# Varying an antibody Fv against a NirD/YgiW/YdeI family protein

The target was a NirD/YgiW/YdeI family stress tolerance protein from a Myxococcales bacterium, possibly a single domain of it.

Target (residues unprefixed): MLKITGTVRKTDLEGGSYTFVTDQGVTYQLDGGGSDLLKDGVRAEIAGAIAEGKMGIAMMGDIFEVKSYKII

Starting Fv (heavy chain H:, light chain L:, each numbered sequentially): VH: QVQLLQSGAELVRPGASVTLSCKASGYYFTVYPVHWVKQTPVRGLDWIGAFKPSRDESASNQKVKGRAILTADKSSSTAYMELRSLTSEDSAVYYCTRLHFHLILDVWGTGTTVTVSS VL: DVLMTQTPLSLPVSLGGQASISCRSSQSLLDDNGKTYLEWYLQKPGQSPKLLIYKVSNRFSGVPDRFSGSGSGTDFTLKISRVETEDLGVYYCFQALELPFTFGGGTKLEIK

Here is the predicted structure of the unmutated complex.
């Protein structure tokens, strides 16, 4: 289980697309998390896994599957 | 707002090549693969291929027989599809679209009409 | 390749009526994690396609509840209750289980 720290950014107005920009500058799509995490500008430590997909292929996006989180 | 803006209509000769562009805005371009879909009145929608900017990796439908070259320029957030050795069967509307988690095509471009005529 | 077969090809309906569109896949769309990657798209006249339903039955943001998806394995259905003029267009089912991604042949919904 990975733990990373960074900032949540909202990129879509409707449908609620959120990205997570790590303190090292790496960016992921967020899969999961509660309404207290999924707000633009929230800093958090998130724990989970990077999704690799069964297609075994670069054709999935860069996705972080959130299992737990702590808002900082 | 999330947008995919596609280049304008193309009229080309058989045997030539064409490059279509797809400019993304309103989101982190490298996080989401760009997919390309062909549309004709007879066959409807056909998936052509995809490009993942974060890894410079592509995949394409075997039906295009390697004629589609999928790339992107990260600095301009623009995806490209070059289609080579055009025939009349390539006359179509081509869409770019974004693949989101849940494996959905949640944002679609405006479409580019390509007409291949002698 | 996963073949997606849609029926009917053309579906005339009365305003306020119901519509039912069938989609069959040549193989199961269920993955090892119990998720089924069957989607429905609508293309209205003169517009780009838009997502309606994903993972069989989940409505995408902004899609009215008169659209419903159901099915499992290889057999799937999109139902539209109380059809309105803005529902007219071509409906496509789509599988996202494996590459190449494939669409059904489309169903044109029209007023009779």
């Amino acid at each position: 289980m990975l733990k990373i720290t960074g900032t949540v950014r909202k990129t879509d107005l409707e449908g609620g697309s959120y990205t997570f920009v790590t303190d090292q500058g790496v960016t992921y799509q967020l899969d999961g998390g509660g309404s207290d995490l999924l707000k633009d500008g929230v800093r958090a430590e998130i724990a989970g896994a990077i999704a690799e997909g069964k297609m075994g292929i670069a054709m999935m996006g860069d996705i972080f599957e959130v299992k737990s989180y702590k808002i900082i | 707002q999330v947008q995919l803006l596609q280049s304008g209509a193309e009229l080309v000769r058989p045997g030539a090549s064409v490059t279509l562009s797809c400019k993304a805005s309103g989101y982190y371009f490298t996080v989401y693969p760009v997919h390309w879909v062909k549309q004709t009145p007879v066959r409807g929608l056909d998936w052509i291929g995809a490009f993942k900017p974060s890894r410079d990796e592509s995949a394409s439908n075997q039906k295009v027989k390697g004629r589609a070259i999928l790339t992107a320029d990260k600095s301009s957030s623009t995806a490209y599809m070059e289609l080579r050795s055009l025939t009349s069967e390539d006359s179509a509307v081509y869409y770019c679209t974004r693949l989101h988690f849940h494996l959905i095509l949640d944002v679609w471009g405006t479409g580019t009409t390509v007409t291949v005529s002698s | 390749d996963v073949l997606m077969t849609q029926t009917p090809l053309s579906l005339p309906v009365s305003l306020g009526g119901q519509a039912s569109i069938s989609c069959r896949s040549s193989q199961s769309l269920l993955d090892d994690n119990g998720k089924t990657y069957l989607e429905w798209y609508l293309q209205k006249p003169g517009q780009s396609p838009k997502l309606l339903i994903y993972k069989v039955s989940n409505r995408f943001s902004g899609v009215p509840d008169r659209f419903s998806g159901s099915g499992s394995g290889t057999d799937f259905t999109l139902k539209i209750s109380r059809v309105e003029t803005e529902d007219l267009g071509v409906y496509y089912c789509f599988q996202a289980l494996e590459l190449p991604f494939t669409f059904g042949g489309g169903t044109k919904l029209e007023i009779k």

All structures and outcomes were computed rather than measured, with each change judged by its predicted effect on the interface.

## Variant 1

H:Tyr27His, H:Ser54His, H:Arg98Leu and L:Ser61Gly left predicted binding about unchanged. H:Ser54, in CDR-H2, had hydrogen-bonded to the target's Asp62, while the other three only grazed the target. The variant could not be placed reliably, so its contacts were unknown, and the starting design was retained.

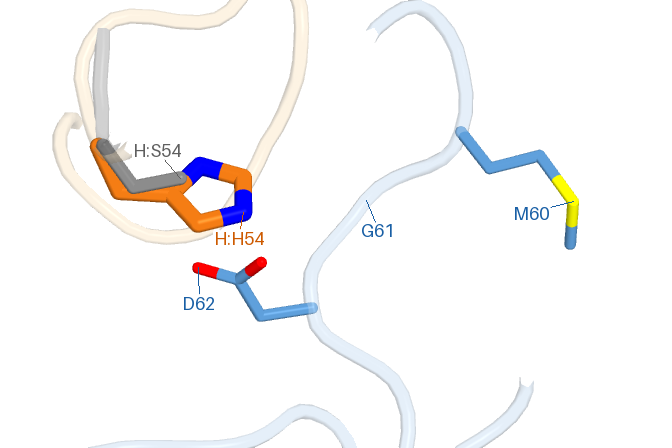
H:Ser54His overlaid on the earlier pose near Met60, Gly61 and Asp62, with the old side chain gray, the new one orange and target residues blue. Only one of the repeated predictions is pictured each time, with dashes for its possible hydrogen bonds; a bond that most other predictions lack is treated as absent in the text.

## Variant 2

With H:Tyr28Thr in CDR-H1 and H:Phe101Tyr, H:Leu103Gly and H:Ile104Lys in CDR-H3, computed binding went up. H:Thr28 gave up tyrosine's packing against Arg9, Thr19, Val21 and Thr27, and H:Gly103 lost leucine's contact with Met55. H:Tyr101 kept the backbone hydrogen bond to Gln29 and the packing on Asp31 and Ile63, while H:104 still made no steady contact.

The pose shifted, bringing hydrogen bonds from H:Tyr32 to Thr11 and from H:His35 to the Met59 backbone. Shedding bulk may have allowed this, though no single replacement could be credited. All four were carried forward.

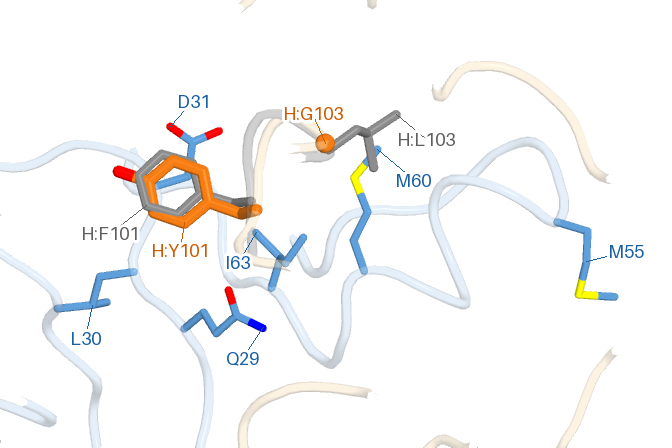
H:Phe101Tyr and H:Leu103Gly with the target's Gln29, Asp31, Met55, Met60 and Ile63.

## Variant 3

H:Asp106Asn, which removed a negative charge from CDR-H3, made the modelled interaction stronger. Neither side chain held a steady target contact, so the effect was presumably indirect. Elsewhere, H:Thr28 gained a hydrogen bond to the Thr11 backbone and H:Arg98 lost a salt bridge to Asp12. This became the best design so far.

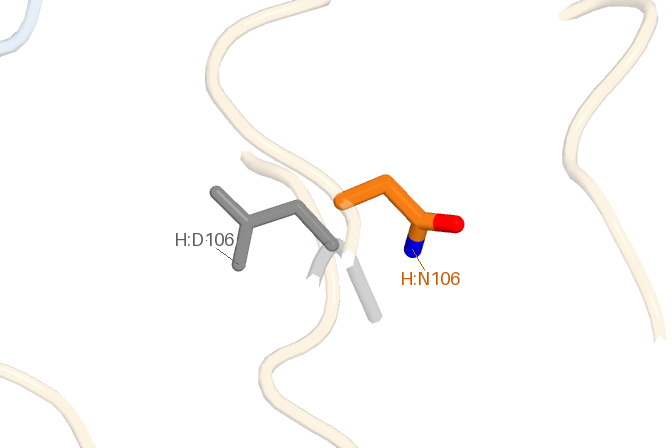
H:Asp106Asn, with no target residue near enough to draw.

## Variant 4

The pair H:Arg55His and H:Leu99Tyr was predicted to be advantageous. In CDR-H2, H:His55 gave up arginine's salt bridge to Asp62. In CDR-H3, H:Tyr99 packed on Met60 as leucine had, now with an aromatic ring, a common partner for methionine. The pose moved, restoring the salt bridge from H:Arg98 to Asp12 and the packing of H:Val31 on Thr27. Both replacements were kept.

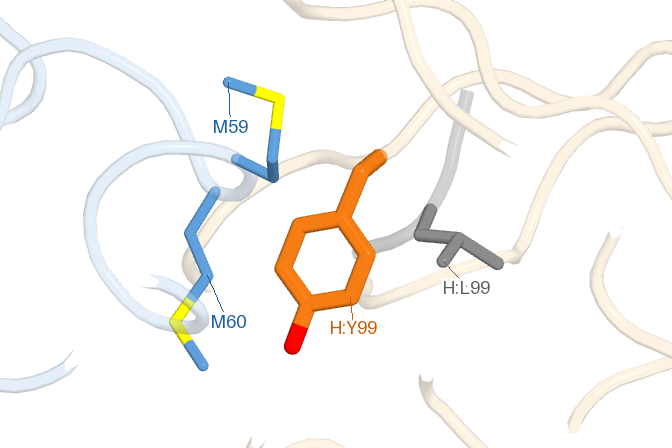
H:Leu99Tyr by the target's Met59 and Met60, with the old binder overlaid on the new pose.

## Variant 5

Predicted binding was greatly reduced by H:Pro33Leu in CDR-H1. Proline had nestled against Met59, Met60 and Gly61, which leucine only brushed. The pose shifted, and H:His35 and H:Ala50 lost their hold on Met59. A compact, rigid ring probably suited this close approach better, and proline stayed.

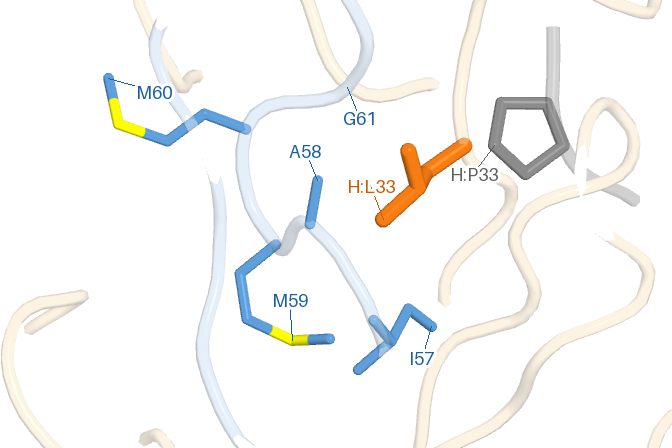
H:Pro33Leu beside the target's Ile57 to Gly61.

## Variant 6

Combining H:Tyr27Val, H:Pro33Tyr, L:Tyr37His and L:Phe60Pro scored far below the best design so far. These replaced side chains that had lightly touched Asp12 (H:Tyr27) or packed on Met59 to Gly61 (H:Pro33), Met60 (L:Tyr37) and Leu13 (L:Phe60). No dependable pose emerged to show which loss mattered, and none of the replacements was kept.

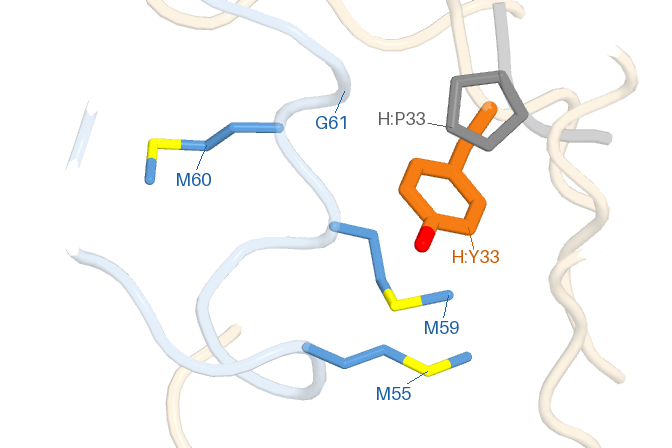
H:Pro33Tyr with the target's Met55, Met59, Met60 and Gly61.

## Variant 7

Computed binding fell sharply with H:His100Phe in CDR-H3. Histidine had packed on Leu13, whereas phenylalanine only skimmed Gln29. L:Phe60 also lost Leu13, and H:His102 lost Ser17. The larger, nonpolar ring may have fitted poorly against this target loop, so histidine was retained.

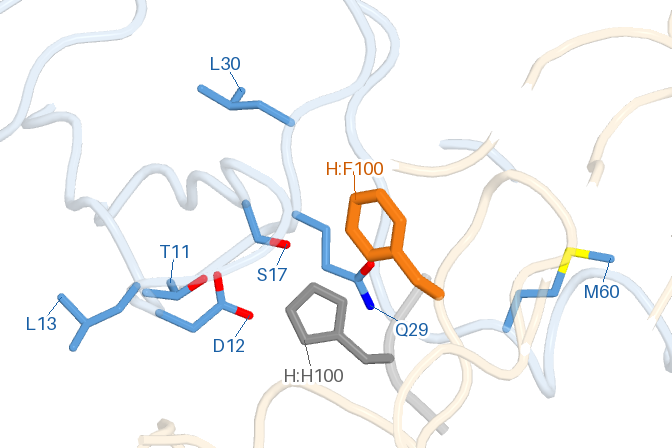
H:His100Phe among the target's Leu13, Ser17, Gln29 and their neighbors.

## Variant 8

L:Phe60Ile, in CDR-L2, made the modelled interaction much weaker. Phenylalanine had rested on Leu13, but isoleucine found no lasting contact, and H:His100 came off Leu13 too. Hydrophobicity alone was apparently not enough without the ring's reach, and the replacement was dropped.

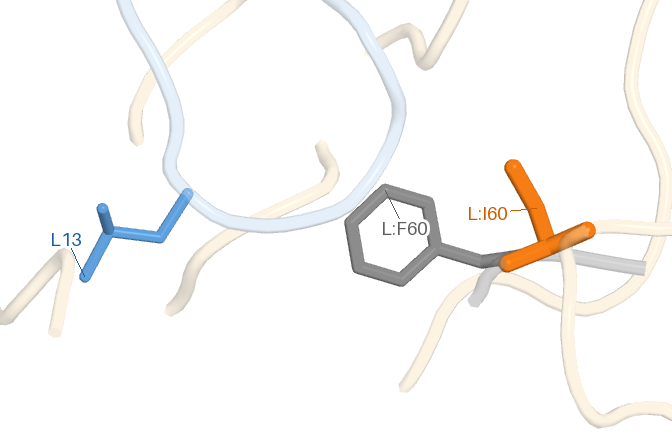
L:Phe60Ile and the target's Leu13.

## Variant 9

Together, H:Val31Leu, H:Pro33Gln, H:Ala50Val and H:His55Pro were predicted to be very damaging. The first three enlarged small residues that had packed on Thr27 and Gln29 or around Met59, while H:His55 had scarcely touched Asp62. Crowding was plausible, but the pose was too uncertain to confirm it. The set was discarded.

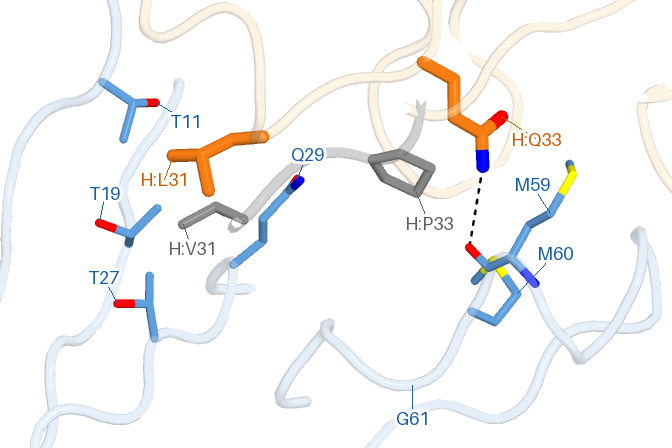
H:Val31Leu and H:Pro33Gln near the target's Thr27, Gln29 and Met59 to Gly61.

## Variant 10

H:Tyr99Phe scored below the best design so far. The ring still packed on Met60, but the pose shifted, separating H:Val31 from Thr27 and H:Ala50 from Met59. This suggested that the hydroxyl helped set the binder's position, although no hydrogen bond from it to the target was seen. Tyrosine stayed.

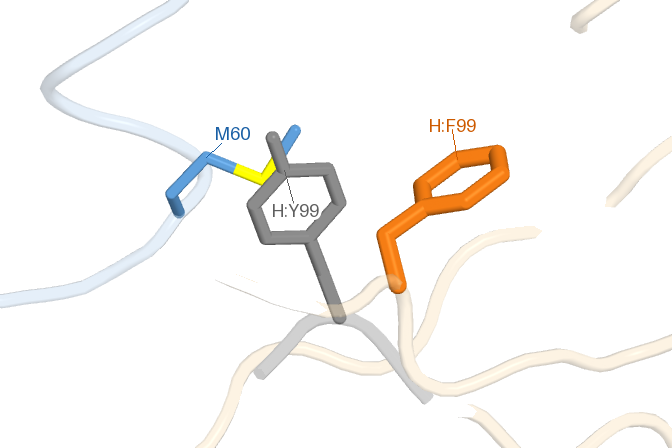
H:Tyr99Phe by the target's Met60, with the old binder overlaid on the new pose.

## Variant 11

With H:Val31Ser in CDR-H1, predicted binding dropped steeply. Valine had packed against the strand residues Thr27 and Gln29, which the smaller, polar serine hardly reached. The branched nonpolar side chain probably filled this spot better, and it was retained.

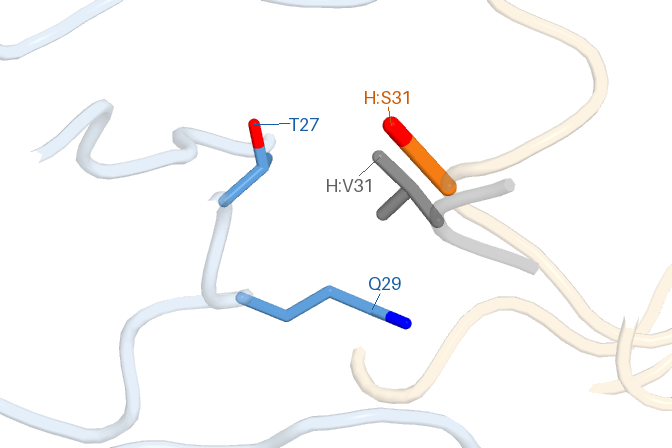
H:Val31Ser facing the target's Thr27 and Gln29.

## Variant 12

The modelled interaction became far weaker with H:Gly103Glu in CDR-H3. Glycine had just brushed Leu13, while glutamate put a negative charge near Asp12. H:His100 and L:Phe60 both lost Leu13. Repulsion and added bulk were likely causes, and glycine remained.

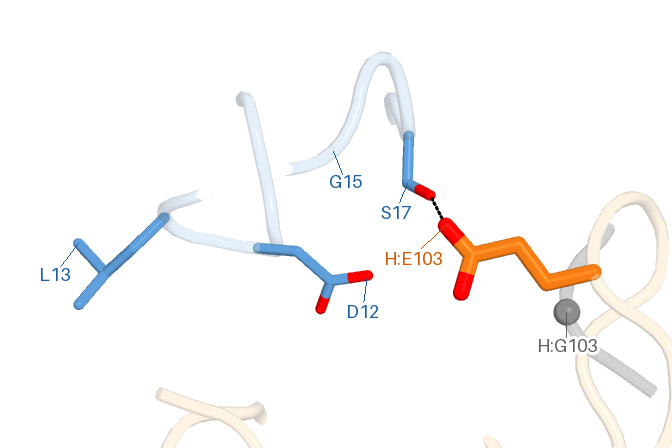
H:Gly103Glu near the target's Asp12, Leu13, Gly15 and Ser17.

## Variant 13

L:Lys35Phe, in CDR-L1, sent computed binding down a long way. Lysine had formed a salt bridge with the target's Asp31, and phenylalanine made no stable contact. Losing the charge pair was the simplest explanation, and lysine was kept.

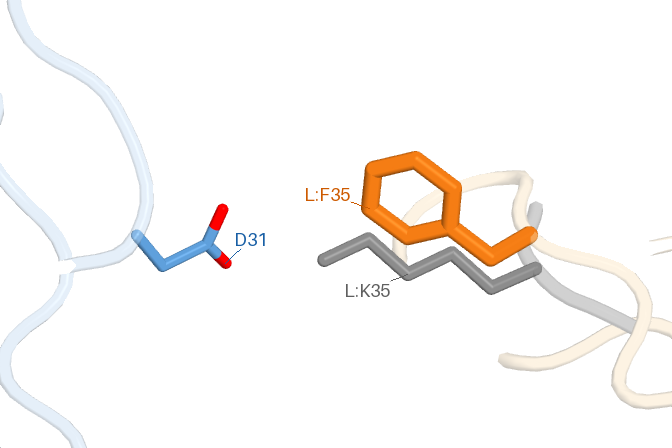
L:Lys35Phe and the target's Asp31.

## Variant 14

Predicted binding was heavily reduced by H:Val31Gln, H:Asn106Arg, L:Lys35His and L:Ala96Leu. H:Gln31 kept Thr27 but lost Gln29, H:Arg106 lost asparagine's faint contact with Leu13, and L:His35 gave up the salt bridge to Asp31. L:Leu96, in CDR-L3, gained packing on Met60, but any benefit was masked. None was carried forward.

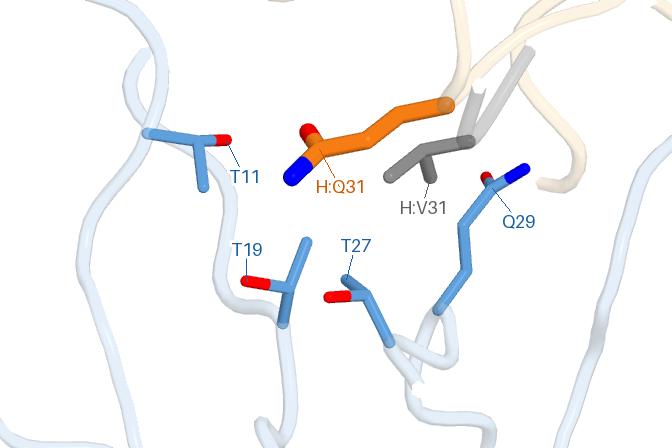
H:Val31Gln with the target's Thr11, Thr19, Thr27 and Gln29.

## Variant 15

Computed binding went down when H:Tyr99Leu restored the starting residue. Leucine still packed on Met60, yet the pose shifted and, as with phenylalanine, H:Val31 lost Thr27 and H:Ala50 lost Met59. Because H:His55 remained, this supported a role for tyrosine in the gain of variant 4. The reversion was dropped.

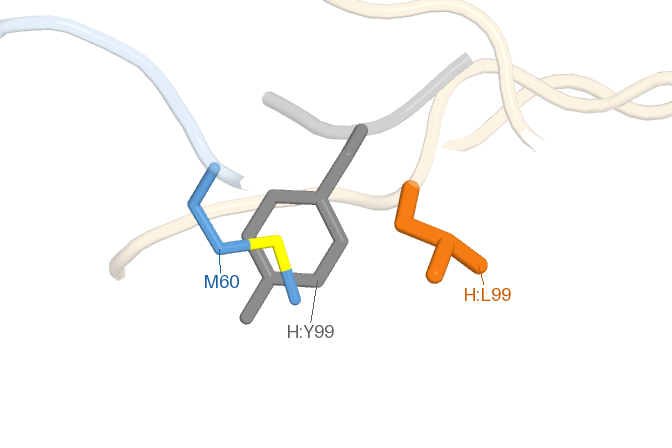
H:Tyr99Leu by the target's Met60, with the old binder overlaid on the new pose.

## Variant 16

H:His55Arg, H:Tyr99Phe, H:Tyr101Phe and L:Leu97Ser together scored far below the best design so far. H:Arg55 regained its salt bridge to Asp62, and H:Phe99 stayed on Met60. However, H:Phe101 lost tyrosine's hydrogen bonds to Gln29 and Asp31 and most of its packing, while L:Ser97 lost leucine's contact with Lys54. The fall exceeded that for H:Tyr99Phe alone, so other replacements probably contributed. The set was rejected.

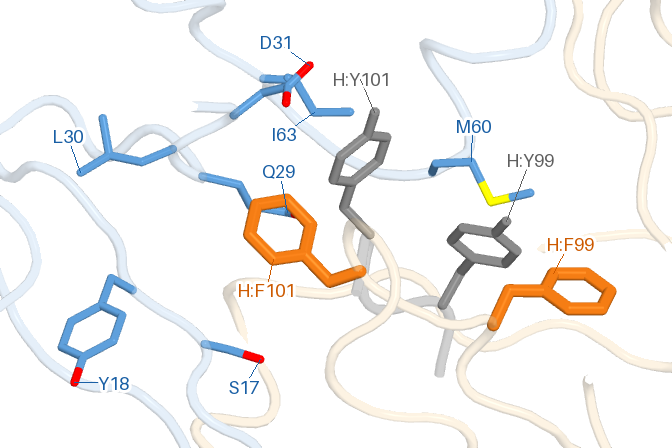
H:Tyr101Phe and H:Tyr99Phe among the target's Gln29, Asp31, Met60 and Ile63.

## Variant 17

On its own, H:Tyr27His in CDR-H1 was predicted to be highly damaging. Tyrosine had only grazed Asp12, and histidine packed on Leu13 instead. Meanwhile, H:Arg98 lost its salt bridge to Asp12 and H:Tyr101 its hydrogen bond to Asp31, hinting at an indirect effect. The same replacement had shown no clear cost in the different setting of variant 1. Tyrosine stayed.

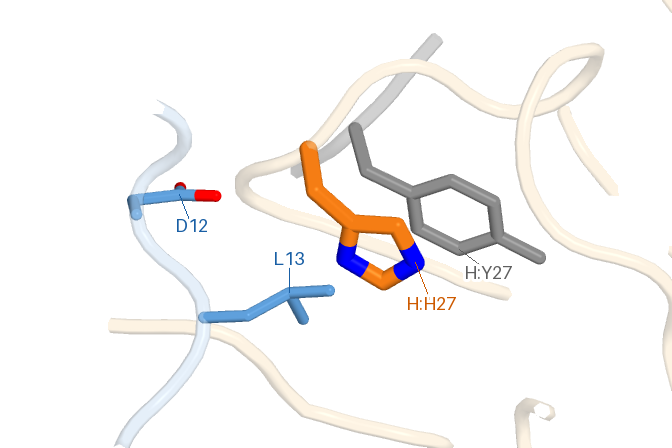
H:Tyr27His beside the target's Asp12 and Leu13.

## The best design and what the target favors

Variant 4 was the best overall, with predicted binding far above the start and a moderately confident interface. It carried H:Tyr28Thr, H:Arg55His, H:Leu99Tyr, H:Phe101Tyr, H:Leu103Gly, H:Ile104Lys and H:Asp106Asn.

Its sequence: VH: QVQLLQSGAELVRPGASVTLSCKASGYTFTVYPVHWVKQTPVRGLDWIGAFKPSHDESASNQKVKGRAILTADKSSSTAYMELRSLTSEDSAVYYCTRYHYHGKLNVWGTGTTVTVSS VL: DVLMTQTPLSLPVSLGGQASISCRSSQSLLDDNGKTYLEWYLQKPGQSPKLLIYKVSNRFSGVPDRFSGSGSGTDFTLKISRVETEDLGVYYCFQALELPFTFGGGTKLEIK

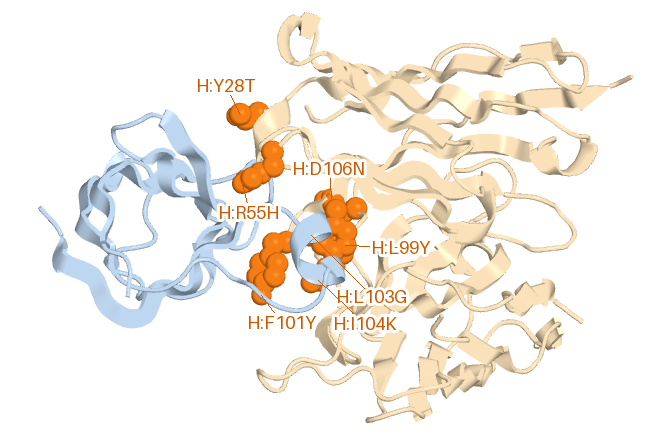
The whole final complex, with the target pale blue, the binder pale orange and side chains that differ from the start as orange spheres.

The predictions favored a close fit around the target's Met59 to Gly61, with compact proline at H:33 and tyrosine, rather than leucine or phenylalanine, at H:99. H:His35 and H:Ala50 also held Met59. Along the strands, they favored valine at H:31 against Thr27 and Gln29, and a positive lysine at L:35 opposite Asp31. H:Tyr101 packed and hydrogen-bonded there too, though it was never tested alone.

At the loop carrying Asp12 and Leu13, the predictions favored histidine at H:100 and an aromatic ring at L:60, with H:Arg98 pairing with Asp12. They also preferred tyrosine to histidine at H:27, and neutral asparagine to aspartate at H:106, despite little direct contact.

The changes to avoid, by these predictions, were added bulk at H:33, a negative charge at H:103, a small polar residue at H:31, and anything that pulled the binder off Leu13 or broke the salt bridge to Asp31.